# Fitting a minibinder to the lysines and tyrosines of ribosomal protein L22-A

The surface this binder covers is rich in lysine: a helix carrying two tyrosines among its positive charges, bordered by loops that add more. It belongs to 60S ribosomal protein L22-A from Hanseniaspora, and the binder is a 65-residue minibinder that meets it with the first two of its three helices.

Target sequence: MAPISARKQKITKTFFIDVSSPVENEIIDSADYVKFLVENIKVEGLKGNLGKAVSVKEENNVVTVVSTVKLSGKYLKYLTKKYLKRASLKEWIRFSSASKVNSYKLSFYQSEQDDVEEEIEEIDVE

Starting binder: ESEFEYYKRLLEMIYEDVETIEDLEDLGELILDIMEDEEEVNEEMVEDLREMFIRFLREFLRRNQ

Predicted complex (target, then binder):
């Protein structure tokens, strides 16, 4: 019977959030986004309590979150949407998966592919 | 701790920070994202999450009467 602790604090997860698109367009300051994450990620139920458990850093417009405690990509998505809403960017900037579970990107919604998928449902049904 | 028990704990933790109806809306979007995870969440879990959100909503409305 395997130890139940396989999911506990000694497993390190790393998340990557590519913010290059909005940063290169000068809409988001990556340092401000990192500060928001540092201040808002809860560890042991407390904001601003990252200590050694969670590290948030940015290099080359990729925000890297390293965690030795349980942390979900869905939680990072939630916090990022909240950040974008604060900056009035939520309707312009989308947080999406860039690859598997731990890699993400911020991009602009103005993709015609996203619009086409919604229109396909309207056109094909009838 | 299962992934589902983690999500329930996460949702409780986020609800502690809910102050406005917009905050509750953001929490609802997270709950929907969790429900869409077909590999980790079954129909019983979806119902549990729905009941959990209803409880959050009732508590929020009572606090803001």
């Amino acid at each position: 019977m395997a130890p139940i602790s396989a999911r506990k604090q000694k497993i390190t997860k790393t998340f990557f959030i590519d913010v290059s698109s909005p940063v290169e367009n000068e809409i988001i300051d990556s340092a401000d986004y990192v500060k928001f994450l540092v201040e808002n990620i809860k560890v042991e139920g407390l904001k601003g309590n990252l200590g050694k458990a969670v590290s948030v850093k940015e290099e080359n417009n990729v925000v890297t979150v390293v965690s030795t405690v349980k942390l979900s990509g869905k939680y990072l998505k939630y916090l990022t949407k909240k950040y974008l809403k604060r900056a009035s960017l939520k309707e312009w900037i989308r947080f999406s998966s860039a690859s598997k579970v731990n890699s993400y990107k911020l991009s602009f919604y103005q993709s015609e592919q996203d619009d086409v998928e919604e229109e396909i449902e309207e056109i094909d049904v009838e | 701790e299962s992934e589902f028990e983690y999500y329930k704990r996460l949702l409780e933790m986020i609800y502690e920070d809910v102050e406005t109806i917009e905050d509750l809306e953001d929490l609802g979007e997270l709950i929907l994202d969790i429900m869409e995870d077909e590999e980790e969440v079954n129909e019983e879990m979806v119902e549990d999450l729905r009941e959990m959100f209803i409880r959050f909503l009732r508590e929020f409305l009572r606090r803001n009467q």

All structures and shifts in binding here come from computation, with nothing measured. Each candidate is built from the current lead and compared with it. Changed residues always belong to the binder.

## The charged edges

What happens with E1W at the binder's tip and E29Q in helix 2? The candidate underperforms in silico. Position 1 has no stable contact before or after, but E29 forms salt bridges with the target's K81 and K90, whereas neutral glutamine only grazes K81. Lost charge pairing is a plausible cause, though the changes are not separated.

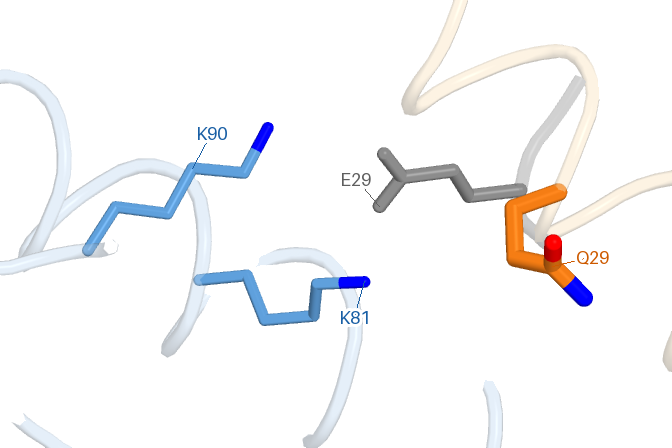
E29Q beside target K81 and K90, with the old side chain gray, the new one orange and target residues blue. Throughout, dashed lines are the polar contacts of just the one model drawn; the text follows the consensus of the predictions, so the two can differ.

Does shortening an acid in helix 1, E16D, matter? Predicted affinity holds steady, and the lead stays. The salt bridge to target K42 fades to a glancing contact, suggesting that this pair contributes little.

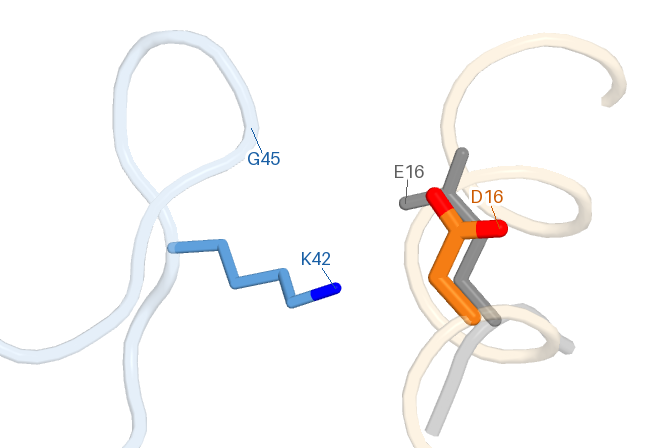
E16D with target K42 and G45.

## Around the central tyrosines

What about I14L, also in helix 1? It ranks higher and becomes the current lead. Both side chains rest against target Y75 and Y78, so the contacts alone do not explain the gain. Leucine branches farther from the backbone, which may suit both the helix and the space beside the rings.

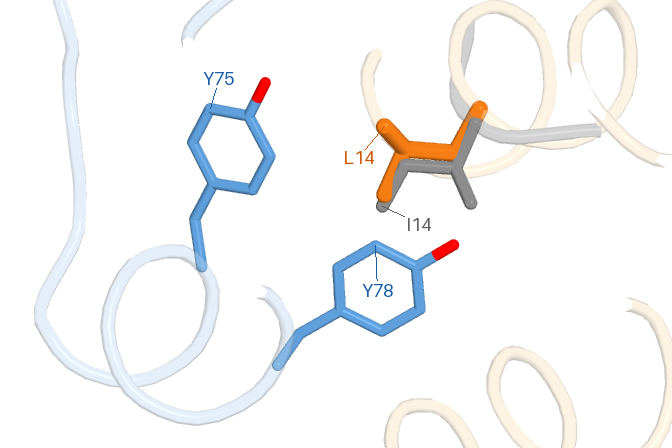
I14L with target Y75 and Y78.

How do E3Y and M13E fare together in helix 1? Predicted affinity increases, and both are carried forward. Y3 trades a salt bridge with target K70 for nonpolar contact with it, and adds a hydrogen bond to target K13. E13 keeps methionine's backbone hydrogen bond to target K42 and its contact with G45, bringing negative charge to a positive region. Nearby, binder E1 and Y7 gain hydrogen bonds to target K70 and S72, respectively. Either change could be responsible.

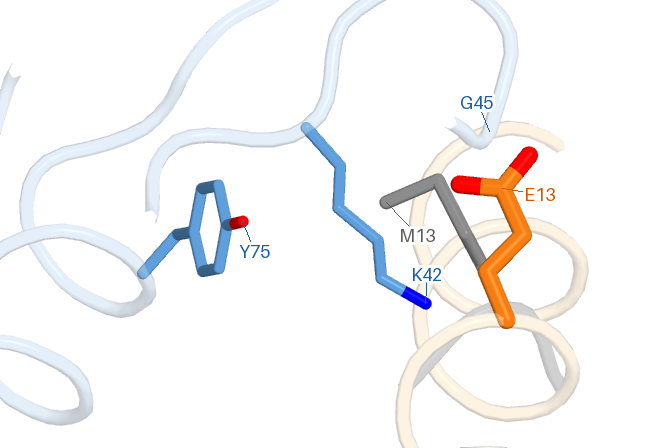
M13E with target K42, G45 and Y75.

Where do L10Q, L14K, D23E and E29Q take the design? It ranks far lower, with no reliable bound structure. The leucines that cover target Y75 become polar, one of them positive on an already positive surface, and E29 loses its charge. Any of these could contribute.

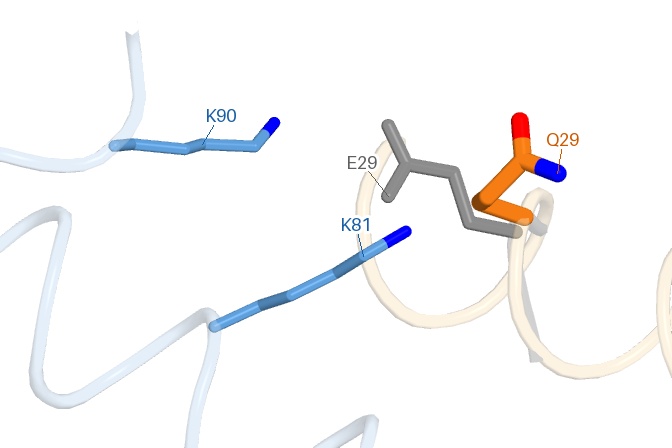
E29Q, overlaid on the lead's pose, with target K81 and K90.

What do L30F and I31V do in helix 2? The ranking is essentially unchanged, so neither is kept. F30 retains leucine's contacts with target K74 and Y78 and also reaches Y75, while position 31 stays out of the interface. Binder L27 gains contact with Y78 as D26 loses it, so the differences may cancel.

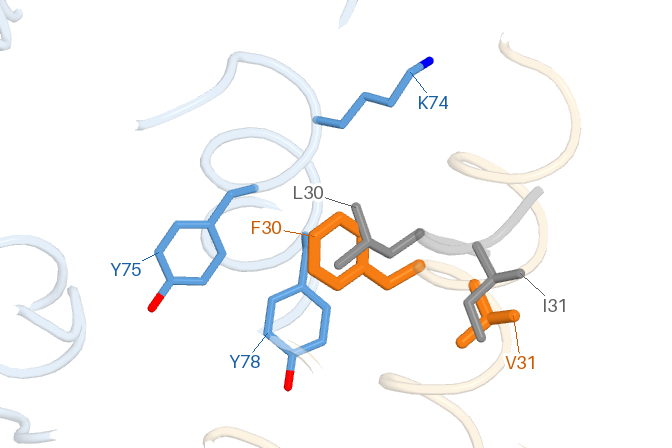
L30F and I31V with target K74, Y75 and Y78.

## The binder's N-terminal end

What follows from Y3D, Y7T, E13D and I34D? The candidate underperforms badly in silico and cannot be placed with confidence. It gives up the tyrosines that hydrogen-bond to target K13 and S72, and added negative charge apparently does not compensate. The new aspartates may also weaken the helices.

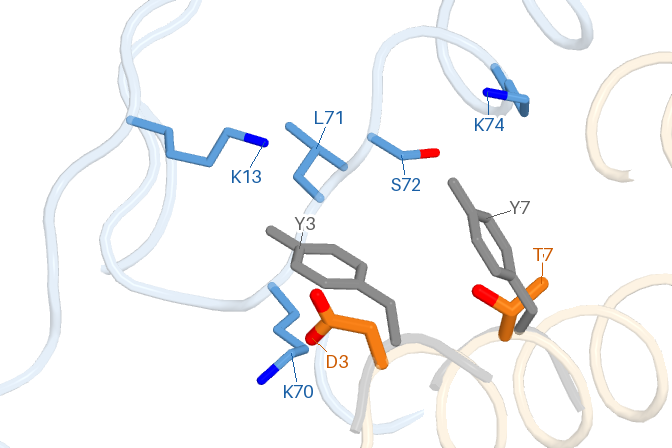
Y3D and Y7T, overlaid on the lead's pose, with target K13, K70, L71, S72 and K74.

How does S2Q with L10F compare? Predicted affinity decreases sharply. Position 2 loses only a faint contact, and F10 still meets target Y75, but the hydrogen bonds from binder E1 and Y3 disappear. Perhaps the larger ring nudges this end of helix 1 out of place.

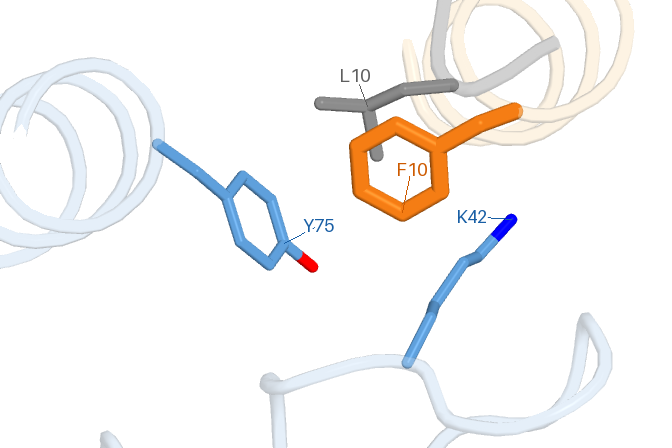
L10F with target K42 and Y75.

And E1D, Y6L, E29D and D33A? This combination ranks much lower, and its pose is uncertain. It removes the ring lying against target K70 and L71, shortens the acid reaching K81 and K90, and deletes the one paired with K77. The individual costs are unknown.

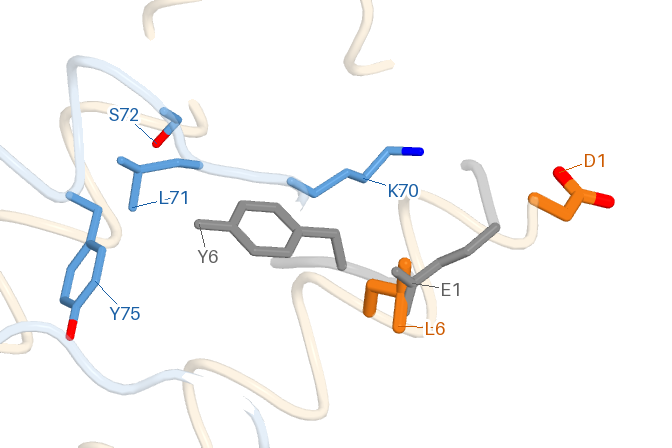
Y6L and E1D, overlaid on the lead's pose, with target K70, L71, S72 and Y75.

What is the effect of Y6P with L27V? Predicted affinity falls steeply. P6 still touches target K70 but loses L71, and binder E1 and Y3 lose their hold on the target. Proline lacks the backbone hydrogen that a helix uses for bonding, so distortion is a likely reason. Position 27 only brushes target Y78 either way.

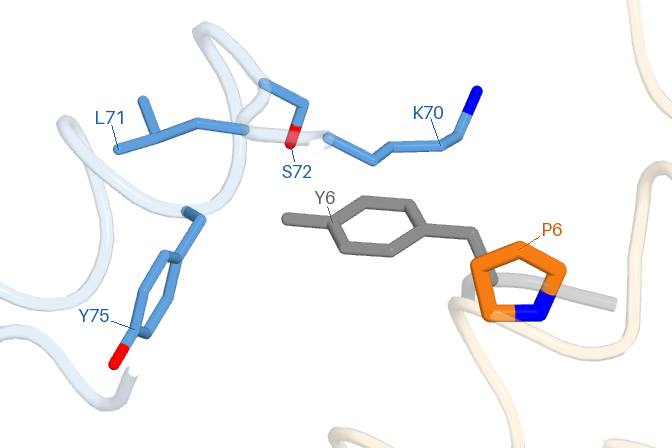
Y6P with target K70, L71, S72 and Y75.

## The lysine clusters and the periphery

How does D17A fare alongside D26M? The pair underperforms in silico. A17 forfeits salt bridges to target K42 and K47, and binder E13 loses its contacts too. M26 gives up salt bridges to target K82 and K85 but spreads across Y78, K81, K82, K85 and K90. That broader contact seems not to offset the lost charges.

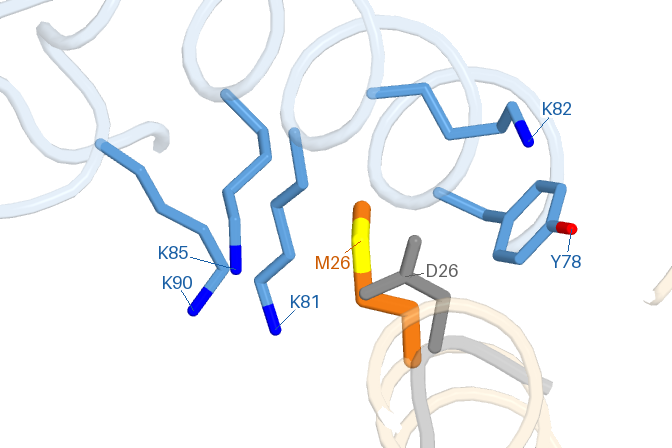
D26M with target Y78, K81, K82, K85 and K90.

Does D48E in helix 3 make a difference? It ranks level with the lead and is not kept. Neither acid has a lasting contact with the target, and the charge is the same.

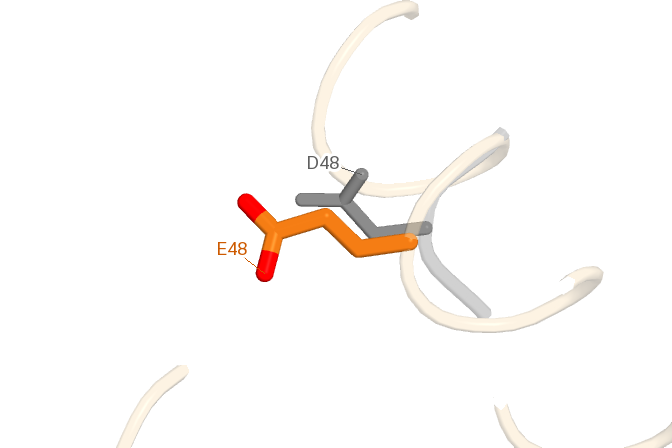
D48E, with no target residue near enough to draw.

What comes of D26L, L30F, I31V and E36S, all in helix 2? The candidate outperforms the current lead in silico and replaces it. L26 trades salt bridges for contact with target K81, K82, K85 and K90, whose long hydrocarbon stems can accommodate a nonpolar neighbor. F30 spans target K74, Y75 and Y78, while V31 and S36 have no stable target contact. Since L30F and I31V were neutral earlier, D26L is a likely contributor, though E36S or the combination could matter.

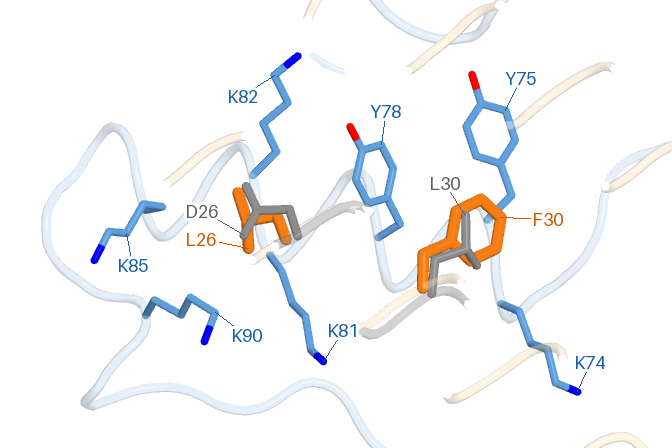
D26L and L30F with target K74, Y75, Y78, K81, K82, K85 and K90.

How about Y6E, E22F, F30I and D37H? The ranking drops a long way, and no dependable complex emerges. The rings against target K70 and the central tyrosines both go, as does the acid paired with K74. Position 22 hardly touches the target in the lead, so the other losses are likelier causes.

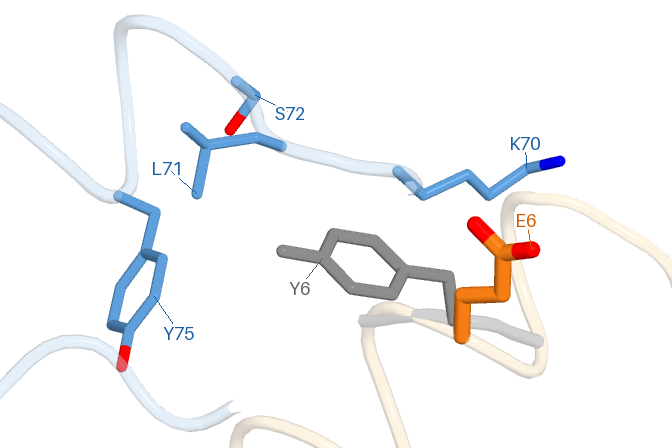
Y6E, overlaid on the lead's pose, with target K70, L71, S72 and Y75.

What if E13M and L26D restore starting residues, alongside Y15F and M45Q? Predicted affinity decreases. D26 regains salt bridges to target K82 and K85 but loses leucine's broad contact, and M13 lacks the backbone hydrogen bond to K42. Positions 15 and 45 stay clear of the target, so the result supports E13, L26 or both.

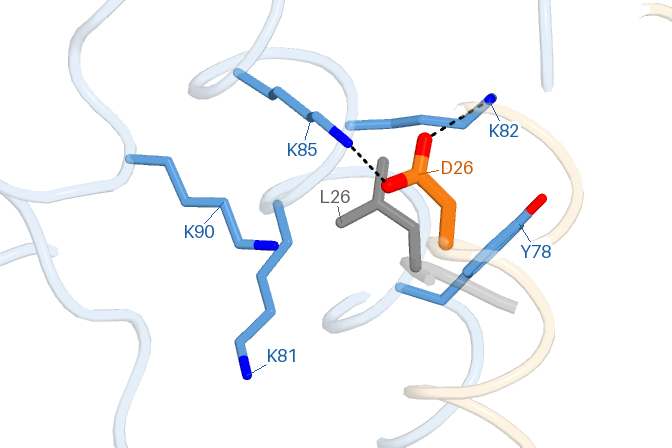
L26D with target Y78, K81, K82, K85 and K90.

## Across the middle of the interface

How do L10I, L14T, E22Q and D37E perform? They rank far below the lead. I10 keeps contact with target Y75 and Q22 settles against K85, but the smaller, polar T14 loses K42 and Y75, retaining only Y78. E37 touches target K74 without a salt bridge. Thinner coverage of the center may explain much of the drop.

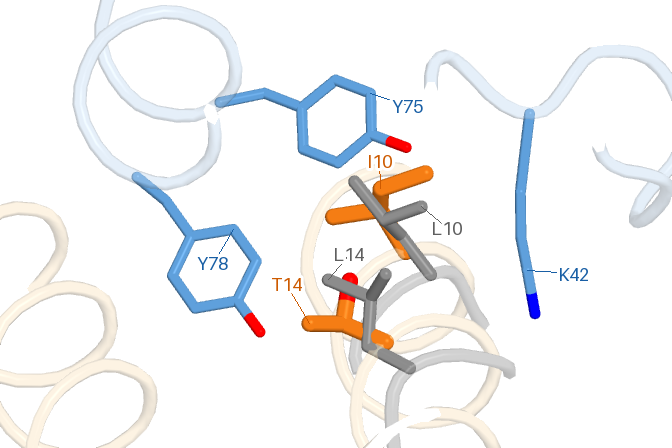
L14T and L10I with target K42, Y75 and Y78.

What results from Y3Q, Y6V, F30Y and D33T? Predicted affinity is greatly reduced, and the binder's placement is unreliable. Both rings beside target K70 are removed, and a hydroxyl is added where F30 meets K74, Y75 and Y78. The loss cannot be assigned to one change.

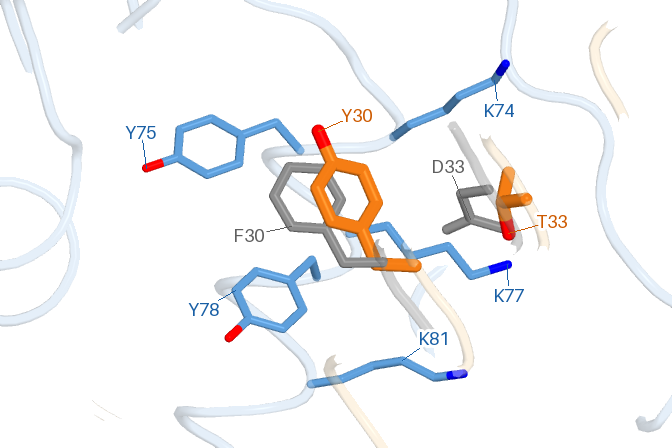
F30Y and D33T with target K74, Y75, K77, Y78 and K81.

How does the design respond to Y7W, L10I, D17E and E29Q? It underperforms by a wide margin in silico. E17 keeps its salt bridges and adds one to target K82, and I10 still meets Y75. However, W7 loses the hydrogen bond to target S72, and Q29 replaces its salt bridges with a hydrogen bond to K81. Those losses may outweigh the gain.

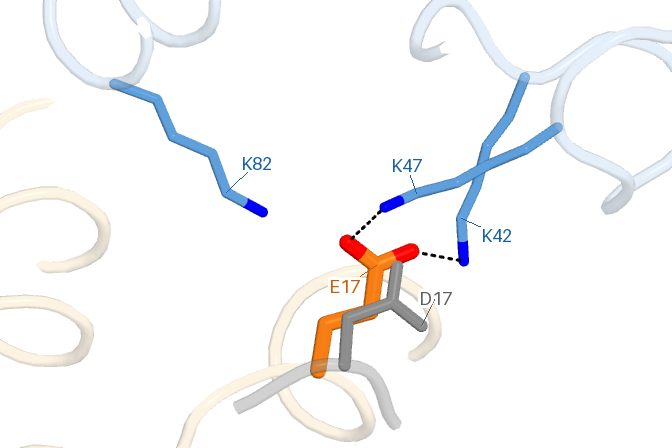
D17E with target K42, K47 and K82.

What do L10R, E22Q, E29A and F30A bring? The candidate ranks far lower, without a trustworthy pose. Arginine puts positive charge beside target Y75, while the alanines remove the acid serving K81 and K90 and the ring spanning the center. Both shape and charge matching probably suffer.

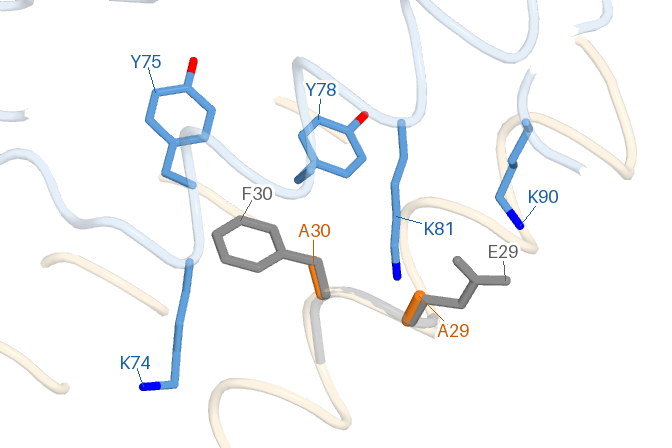
F30A and E29A, overlaid on the lead's pose, with target K74, Y75, Y78, K81 and K90.

## What this target wants

The best design carries E3Y, M13E, I14L, D26L, L30F, I31V and E36S. It ranks far above the start, with a confidently predicted interface.

Final binder: ESYFEYYKRLLEELYEDVETIEDLELLGEFVLDIMSDEEEVNEEMVEDLREMFIRFLREFLRRNQ

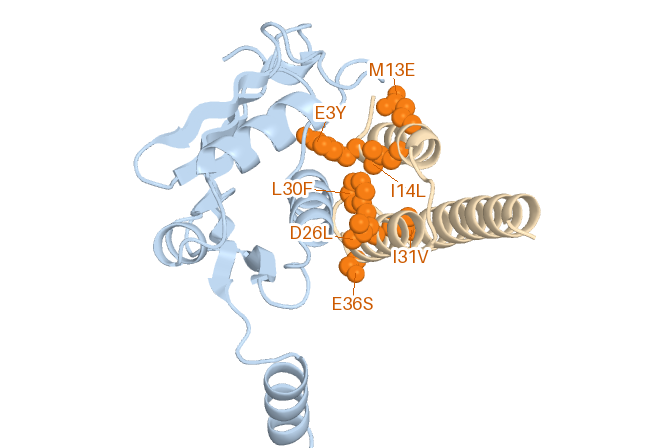
The whole final complex, with the target pale blue, the binder pale orange and side chains that differ from the start as orange spheres.

The predictions favor a nonpolar center over target Y75 and Y78, formed by binder L10, L14, L27 and F30, although leucine also serves at 30. Leucine's advantage over isoleucine at 14 is the only gain traced to a single change. At the N-terminal end, the predictions favor tyrosines at binder positions 3, 6 and 7, combining ring contact with hydrogen bonds around target K13, K70 and S72.

Around that center, they favor acids: binder E13 and D17 near target K42 and K47, E29 by K81 and K90, and D37 by K74. Yet a lysine need not always be met with an acid, since the best design lays L26 against lysine stems. Binder positions 16 and 48 tolerate conservative changes.

Judging mostly from combined changes, the things to avoid are polar or positive residues at binder positions 10 and 14, a ring at 10, loss of the tyrosines, proline in helix 1, and neutral replacements for D17 or E29.